# Editing a nanobody against the flagellar rod protein FlgF

The target is the bacterial flagellar basal-body rod protein FlgF: MDSIYSLMSALKGQQRQMDAVANNLANTETPGYKKDSVLFREMFSEYAEQDRESDQESFAHEEFMSPLGRGHTSYVMPDHVSPRMTTGRITPTNSPFDLALQTDGFFTVESDRGLAYSRNGRFLRDAAGYLVTGNGERVMGYNGPIQAKGKHFSVGTDGTVLVDNQKVDVLKIVRFEQPDRLTKMGNNLFVPSSDAQAPILQKEPLIQQGVFEGSNVDPVQELTEMINLNRHYDAAQRALRGNDELTEQAITIARI

The starting binder is a nanobody: QVQLQESGGGLVQAGGSLRLSCTTSGFTSSNFIMSWFRQAPGEEREFVGEIFWSIDFTRYADSVKGRFTISRDNAKNTFYLQMNSLKTEDTAVYYCARDDDLYDSTAAEYYDPWGQGTQVTVSS

A model of the two together, with the target as the first chain:
Amino acid sequence: MDSIYSLMSALKGQQRQMDAVANNLANTETPGYKKDSVLFREMFSEYAEQDRESDQESFAHEEFMSPLGRGHTSYVMPDHVSPRMTTGRITPTNSPFDLALQTDGFFTVESDRGLAYSRNGRFLRDAAGYLVTGNGERVMGYNGPIQAKGKHFSVGTDGTVLVDNQKVDVLKIVRFEQPDRLTKMGNNLFVPSSDAQAPILQKEPLIQQGVFEGSNVDPVQELTEMINLNRHYDAAQRALRGNDELTEQAITIARI
Amino acid sequence: QVQLQESGGGLVQAGGSLRLSCTTSGFTSSNFIMSWFRQAPGEEREFVGEIFWSIDFTRYADSVKGRFTISRDNAKNTFYLQMNSLKTEDTAVYYCARDDDLYDSTAAEYYDPWGQGTQVTVSS
């Protein structure tokens, strides 16, 4: 019975990882995209706690029980999908509305569901003159939505926004203490979880105009991971099928 | 440690004006937010307005926007709240507070330290 729970846990974790890899592959060309990773929370019986207290040496057993890592009645359950916040490749353009953050942090935008955050600095100017994302979310400064109506739009390295050589606002760049706790809300936007601390104003951002940050997905690495996950999934399915067949054979023999 | 002291409170007629001061000691950097909060009896502290010190940017609660003005004097390490067109509902204890961590929030829990408060009473 414990081996069935371990196999079910591994299958569930592998399904979540395959979904994450598929999403990552679909977004290898998406500006500012941060790849998904499945975070696992260790779920185990009281026996696993006792084993940790008595022995501190045995990483040698991890090979046998990886990803479980202990060799006892423990298992790992998926906890949630979390974005990995490593920096993507910087791609130069000649658009004054393309920006990239060279420091950690996020652009602040206003979505229909409230404030949201993004590493995607590929902006546009809408018909009303506002600086917006490709989906029309308004880019926020300290004074509210950035008004970029004018002939010359420039952004200083500190986030100062100039329109026709007059300061109109400063881009609101924020960071989070635990950025891997952000959730994706769609449209390549992030929001903090309901129990997260407020965003922290980035006092010294470094912003480069005329470039954008690309995806942090490596498609070769993701394809390799997909192959490995398919192999582990097939092995777990064969183990479950073998268990069912042995049980049926035992019943058949007893009838004789 | 940073210490804050408010002054300038008192009794004023409705429609009048009052200027609060908050003097701070122990400045460690220019990267902080200074805020005014107020607390009417039996109520929670309410955000009034703030200044992002290093960029000299201010924002205000909707209930006081256009009537209250925040300013600073770096030479005196003093942070001001100019209150005009006062209403009886502006009666409260006014606190200044500081956020050195630069949280983008008006919730009182993100501010430390706090002043002792100064009473403002607006009579009709």
């Amino acid at each position: 019975m414990d081996s069935i729970y371990s196999l079910m846990s591994a299958l569930k974790g592998q399904q979540r990882q395959m979904d994450a890899v598929a999403n990552n592959l679909a977004n290898t060309e998406t500006p500012g995209y941060k790849k998904d990773s499945v975070l696992f929370r260790e779920m185990f019986s009281e026996y696993a706690e006792q084993d940790r207290e008595s022995d501190q040496e045995s990483f040698a057993h991890e090979e046998f029980m990886s990803p479980l890592g202990r060799g006892h009645t423990s298992y790992v359950m998926p906890d949630h999908v979390s974005p990995r916040m490593t920096t993507g490749r910087i791609t130069p353009t000649n658009s004054p509305f393309d920006l990239a953050l060279q420091t950690d942090g996020f652009f602040t935008v206003e979505s229909d569901r409230g404030l949201a955050y993004s590493r995607n600095g590929r902006f546009l100017r809408d018909a009303a003159g506002y600086l917006v994302t490709g989906n029309g979310e308004r880019v926020m400064g300290y004074n509210g939505p950035i008004q970029a109506k004018g002939k010359h739009f420039s952004v200083g390295t500190d986030g100062t926004v100039l329109v026709d050589n007059q300061k109109v606002d400063v881009l609101k760049i924020v960071r989070f203490e635990q950025p891997d706790r952000l959730t994706k809300m769609g449209n390549n936007l992030f929001v903090p979880s309901s129990d997260a601390q407020a965003p922290i104003l980035q006092k010294e951002p470094l912003i480069q105009q005329g470039v954008f940050e690309g995806s942090n997905v490596d498609p070769v690495q993701e394809l390799t991971e997909m192959i490995n996950l398919n192999r582990h999934y097939d092995a777990a399915q064969r183990a479950l099928r073998g268990n069912d067949e042995l049980t049926e054979q035992a019943i058949t023999i007893a009838r004789i | 440690q940073v210490q804050l002291q408010e002054s300038g409170g008192g009794l004023v007629q409705a429609g009048g004006s009052l200027r609060l001061s908050c003097t701070t000691s122990g400045f460690t950097s220019s990267n902080f937010i200074m805020s005014w909060f107020r607390q009417a009896p039996g109520e929670e502290r309410e955000f009034v307005g703030e200044i992002f010190w290093s960029i000299d940017f201010t924002r205000y609660a909707d209930s006081v926007k256009g009537r209250f003005t925040i300013s600073r004097d770096n030479a005196k390490n003093t942070f001001y709240l100019q209150m005009n067109s006062l209403k009886t509902e502006d009666t409260a204890v006014y606190y200044c507070a500081r956020d050195d961590d630069l949280y983008d929030s008006t919730a009182a829990e993100y501010y430390d330290p706090w002043g002792q408060g100064t009473q403002v009473t607006v009579s009709s």

Numbering runs sequentially along each chain, without an antibody scheme. Every residue named here from 142 upward is the target's, and all lower numbers are the binder's.

The site is mostly loops. CDR2 sets Phe52, Ile55 and Phe57 around the target's Tyr142, while Asn31 of CDR1 rests on Lys203. CDR3 follows the stretch from Gln197 to Lys203, with main-chain hydrogen bonds from Leu102 to Leu201 and from Asp104 to Pro199. The structures and binding effects described here, however plausible, are computed and have not been measured.

## Design 1

D101Y+Y103L+D104T ranks far worse than the start. In the starting CDR3, Asp101 only grazes Ile200, but Tyr103 hydrogen-bonds to Glu177 and Gln197, and Asp104 forms a salt bridge with Lys172. Leucine cannot make those hydrogen bonds, and threonine has no charge. These losses may explain the drop, though the variant cannot be placed reliably on the target.

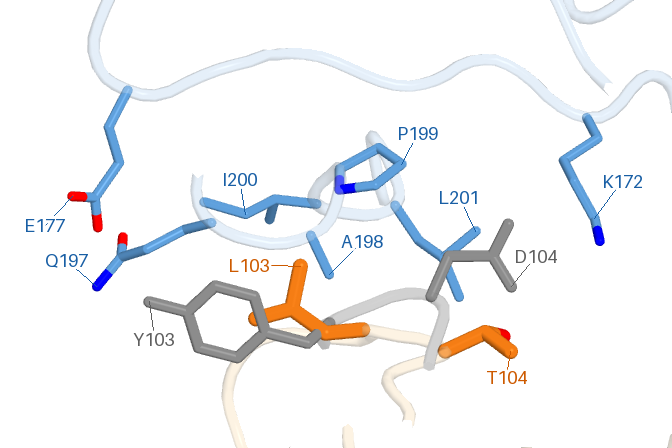
D104T and Y103L laid onto the earlier pose near Lys172, Glu177 and Gln197, with old side chains gray, new ones orange and target residues blue. These views use one predicted model apiece and draw its polar contacts as dashes; the description keeps to bonds found in a majority of the models.

## Design 2

L102G+Y103R+A108E scores about level with the start, which remains the running best. Gly102 gives up leucine's contact with Lys203 but keeps the main-chain bond to Leu201. Arg103 covers the same surface as tyrosine, still bonds to Gln197, and makes a salt bridge with Glu177. Asn31 gains a bond to the Leu201 backbone, while Glu108 finds no lasting partner. Gains and losses may simply cancel.

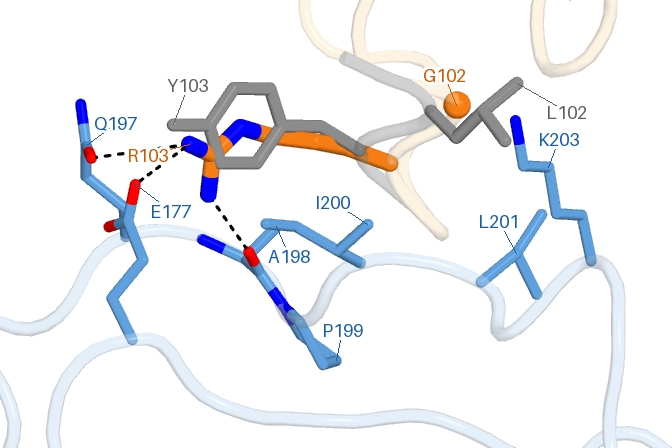
Y103R and L102G with the target's Glu177, Gln197, Leu201 and Lys203.

## Design 3

With N31E+I55Y+Y103Q, computed binding goes down sharply. The edits put an acid where Asn31 meets Lys203, a larger ring where Ile55 meets Tyr142, and a flexible amide where Tyr103 lies across Gln197, Ala198 and Ile200. Losing that broad aromatic face is a plausible cost, but there is no dependable model of the new complex to check.

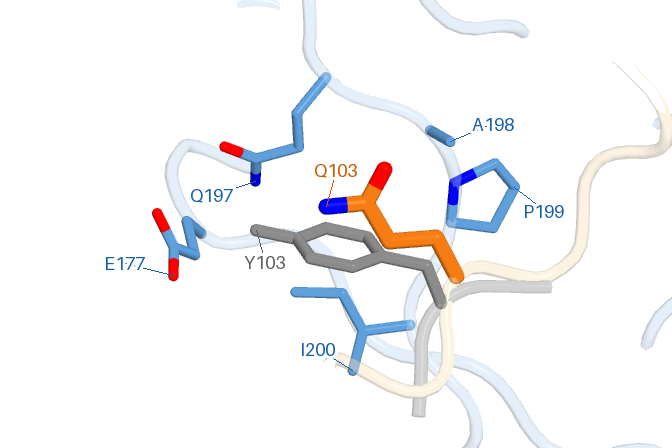
Y103Q beside the target's Glu177 and Gln197 through Ile200.

## Design 4

F57T+L102I+D104Y is predicted to bind far worse than the start, and its placement is uncertain. Threonine offers Tyr142 and Asn143 less surface than Phe57 does. Isoleucine branches close to the backbone that pairs with Leu201, and tyrosine replaces the compact, charged partner of Lys172 with a bulky ring. Any of these could contribute.

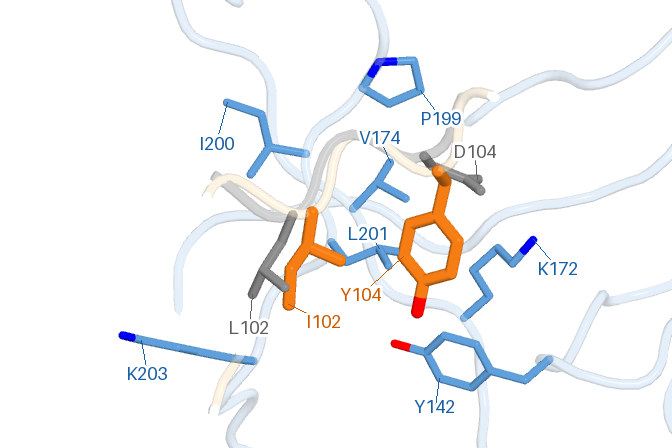
D104Y and L102I laid onto the earlier pose, with the target's Lys172, Pro199, Leu201 and Lys203.

## Design 5

I55R+L102F+Y103T scores far below the start. The original residues lie against Tyr142, Lys203 and the Gln197 to Ile200 stretch, respectively, and their replacements have no trustworthy position. Threonine is probably too short to span the surface that Tyr103 covers, although its effect cannot be separated from the other edits.

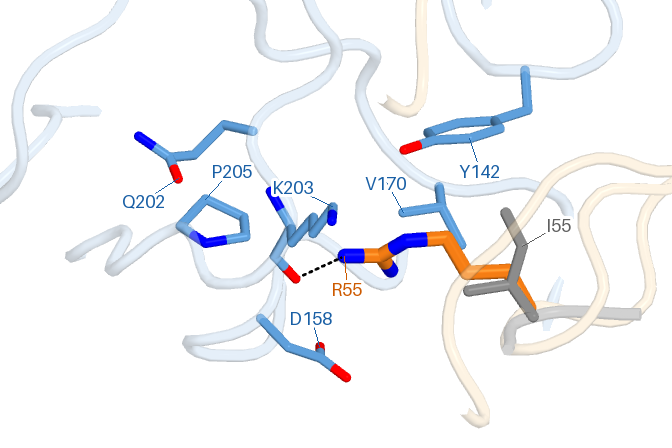
I55R among the target's Tyr142, Asp158, Val170 and Pro205.

## Design 6

L102R+Y103H+Y110T is greatly inferior by the score. Both starting tyrosines rest on Ala198, and Tyr110 also hydrogen-bonds to its backbone, so shorter residues may leave this patch uncovered. Arg102 would also bring positive charge toward Lys203. These are inferences from the starting complex, since the variant has no well-defined binding mode.

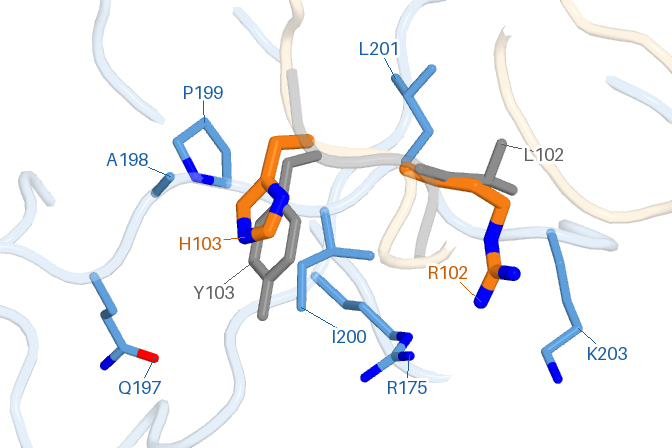
Y103H and L102R with the target's Arg175, Ala198, Ile200 and Lys203.

## Design 7

F57D+D101K+L102G leaves computed binding about unchanged and is not carried forward. Unlike aspartate, Lys101 forms a salt bridge with Glu177, and it also lies against Ile200. Gly102 holds the backbone bond to Leu201. Meanwhile CDR2 changes partners: Asp57 pairs with Lys203, and Phe52 and Ile55 leave Tyr142 for that same lysine. The new charge pairs may compensate for the lost packing around Tyr142.

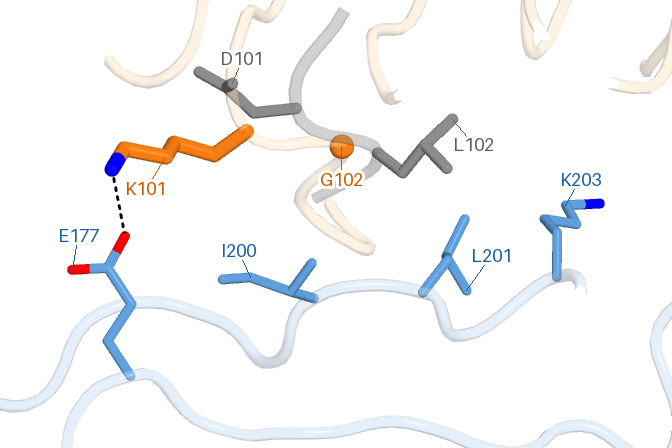
L102G and D101K with the target's Glu177, Ile200, Leu201 and Lys203.

## Design 8

F57E+D101E+Y110W ranks far worse than the start and yields no credible docking. Glu57 puts a charge in place of the ring that meets Tyr142, while Glu101 could carry its acid closer to Glu177. Tryptophan remains aromatic, but it is larger than Tyr110 and lacks the hydroxyl for bonding to the Ala198 backbone.

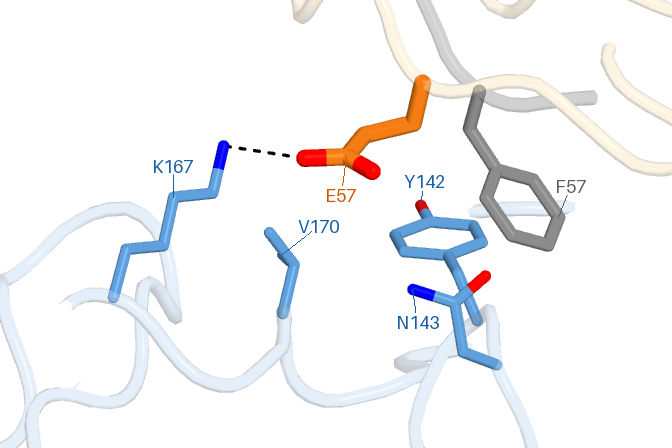
F57E near the target's Tyr142, Asn143, Lys167 and Val170.

## Design 9

R59K+D101R+L102G scores above the start and becomes the running best. Arg59 in CDR2 sits close to the like-charged Lys172, whereas Lys59 makes no persistent contact. Arg101 forms a salt bridge with Glu177, despite approaching Arg175, and Gly102 retains the bond to Leu201. Better charge matching is the likely reason, but the gain cannot be assigned to one edit.

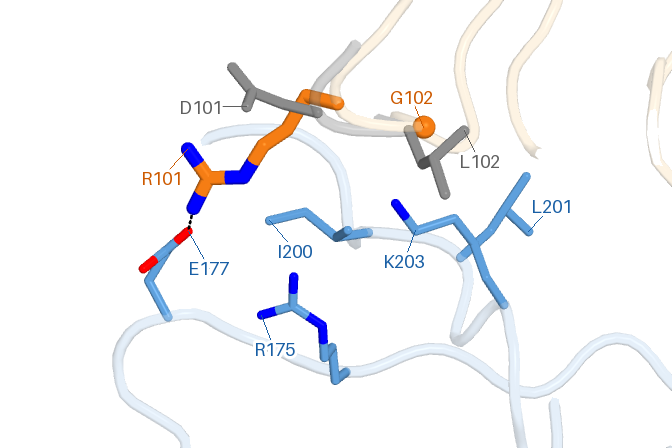
L102G and D101R with the target's Arg175, Glu177, Leu201 and Lys203.

## Design 10

For N31D+I55R+Y103R, computed binding goes far down from the running best. Asp31 still rests on Lys203, and Arg55 trades Tyr142 for a salt bridge and a hydrogen bond with Asp158. Arg103 keeps only Ala198 of tyrosine's packing partners, and Tyr110 loses its bond to that residue. Arginine at 103 is tolerated in design 2, where it pairs with Glu177. Here Arg101 may already claim that acid.

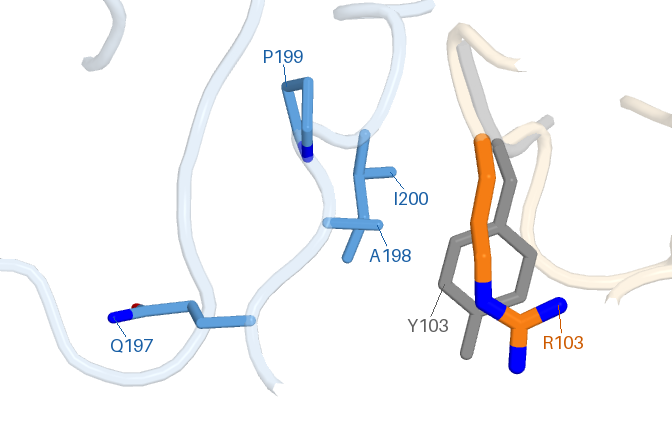
Y103R against the target's Gln197, Ala198, Pro199 and Ile200.

## Design 11

N31D+F57I+K59T is predicted to bind better, and all three edits pass into the running best. Asp31 keeps its contact with Lys203 and adds a hydrogen bond through its own backbone. Ile57 stays on Tyr142 and meets Val170 in place of Asn143, a plausibly better match for an aliphatic side chain. Thr59 merely brushes Tyr142 and Asn143, though removing a positive charge near Lys172 may help.

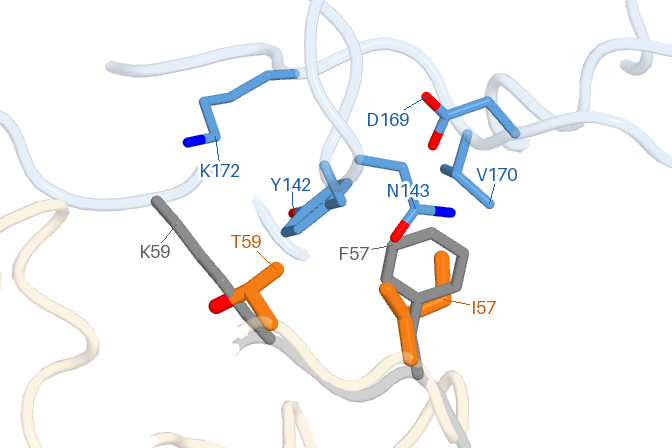
F57I and K59T with the target's Tyr142, Asn143, Val170 and Lys172.

## Design 12

I55R+G102F+E109R scores far below the running best, with no reliable bound arrangement. Beforehand, Ile55 touches Tyr142, Gly102 pairs with the Leu201 backbone, and Glu109 in CDR3 has no stable partner. The edits make the binder considerably more positive at a site bearing Lys172 and Lys203. That could matter, but the known contacts do not settle the cause.

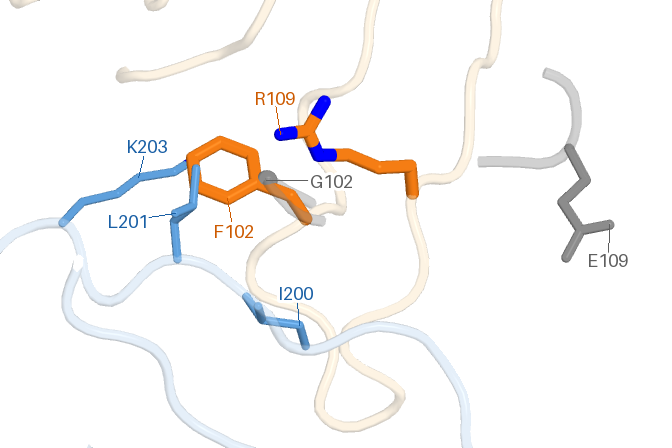
G102F and E109R laid onto the earlier pose, with the target's Ile200, Leu201 and Lys203.

## Design 13

I33P+D100E+G102R is far inferior by the score. Ile33 in CDR1 and Asp100 in CDR3 only skim Leu201 and Lys203, respectively, so little direct contact is at stake there. Proline may distort the backbone, and Arg102 may be repelled by Lys203. The variant's position is too uncertain to test either idea.

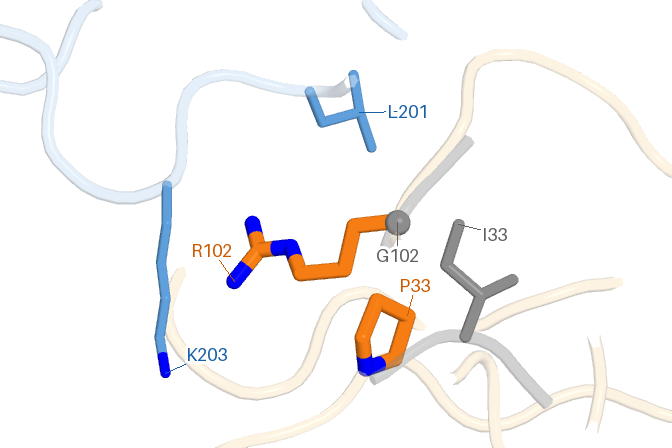
G102R and I33P beside the target's Leu201 and Lys203.

## Design 14

With I55R+T58F+G102F, computed binding goes up, giving a new running best. Arg55 leaves Tyr142 to hydrogen-bond with the Asp158 backbone and lie along Pro205. Where Thr58 hardly reaches Asn143, Phe58 bonds to it through its main chain. Phe102 keeps the Leu201 pairing and leans on Lys203, which now meets Phe52 and loses its close contacts with Asp31. Asp104 also picks up Val174.

Aromatic rings suit the long hydrocarbon stem of a lysine, which may contribute. Yet design 12 shares I55R and G102F on the same parent, so the difference lies in adding T58F, keeping Glu109, or both.

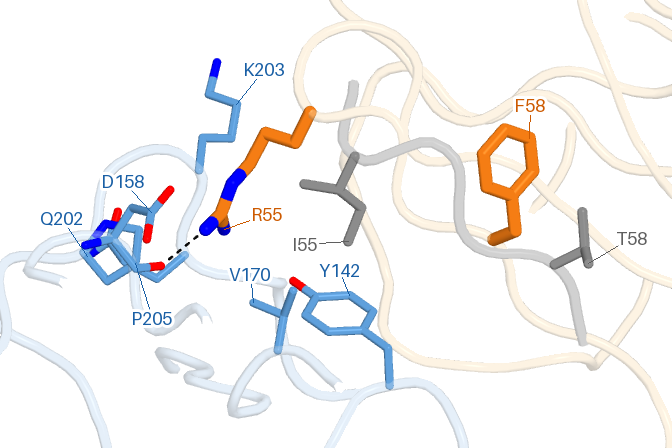
I55R and T58F with the target's Tyr142, Asp158, Lys203 and Pro205.

## Design 15

F58L+T59V+D104A ranks about even with the running best and is not kept. Leu58 preserves the backbone bond to Asn143, which evidently needs no ring, and Val59 settles against Tyr142. Ala104 loses the Lys172 salt bridge but bonds to that residue through its backbone and still pairs with Pro199. New links from Arg55 to Asp158 and Tyr60 to Asn143 may offset both this loss and that of the Tyr110 hydrogen bond.

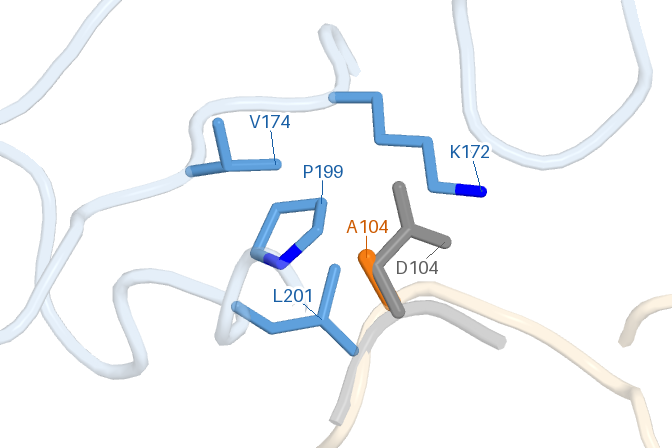
D104A among the target's Lys172, Val174, Pro199 and Leu201.

## Design 16

I33N+F52M+R101E is predicted to bind much worse. Position 33 stays marginal to the interface. Met52 keeps Tyr142 and Leu201 but lacks the ring's contact with Lys203, and Arg55 exchanges Pro205 for a salt bridge with Asp158. Glu101 loses the salt bridge with Glu177 and puts an acid where a base was paired. This reversal is a likely contributor, though it is not tested alone.

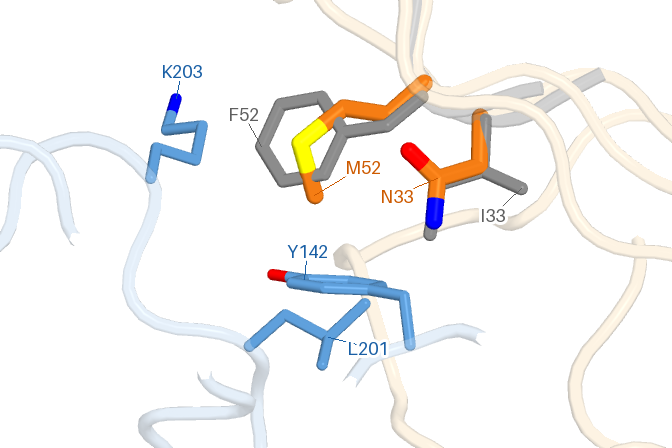
F52M and I33N with the target's Tyr142, Leu201 and Lys203.

## Design 17

D31Y+F102M+Y110L ranks far worse, so the running best stands. Asp31 makes only a glancing contact with Lys203, while Phe102 rests against it and Tyr110 holds Ala198. Methionine replaces a rigid face with a flexible chain, and leucine cannot supply tyrosine's hydrogen bond. Both are plausible costs, but the new complex is too uncertain to inspect.

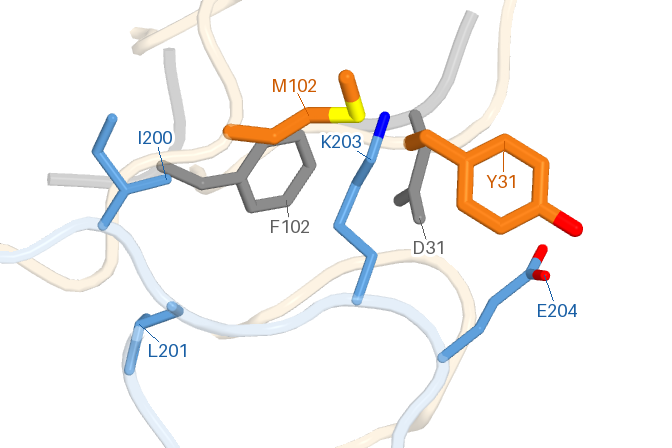
F102M and D31Y laid onto the earlier pose, with the target's Ile200, Leu201, Lys203 and Glu204.

## The overall best

Design 14 is the overall best: QVQLQESGGGLVQAGGSLRLSCTTSGFTSSDFIMSWFRQAPGEEREFVGEIFWSRDIFTYADSVKGRFTISRDNAKNTFYLQMNSLKTEDTAVYYCARDDRFYDSTAAEYYDPWGQGTQVTVSS

It carries N31D+I55R+F57I+T58F+R59T+D101R+L102F relative to the start and ranks far better, with a confidently predicted interface.

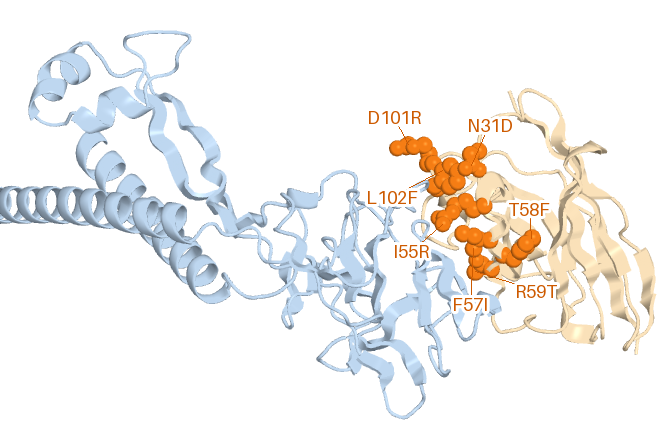
The whole final complex, with the target pale blue, the binder pale orange and side chains that differ from the start as orange spheres.

## What this target wants

The predictions favor a CDR3 whose backbone pairs with Leu201 and Pro199 through positions 102 and 104. Around that pairing, they favor a base at 101 for Glu177 and tyrosines at 103 and 110 over Ala198. Position 102 accepts glycine, leucine or, in a suitable background, phenylalanine against Lys203. Position 104 appears to prefer a compact residue: aspartate pairs with Lys172, though alanine is tolerated alongside other edits.

In CDR2, they favor Phe52 against Tyr142, Leu201 and Lys203, a hydrophobic residue at 57 for Tyr142 and Val170, a backbone bond from 58 to Asn143, and a neutral residue at 59. Arg55 can reach Asp158, but how designs carrying it fare depends on the accompanying edits.

The predictions argue against an acid at 101, arginine at 102, and replacing Tyr103 or Tyr110, with Arg103 tolerated only where it pairs with Glu177. Because every design changes several residues together, these preferences are inferences from combinations.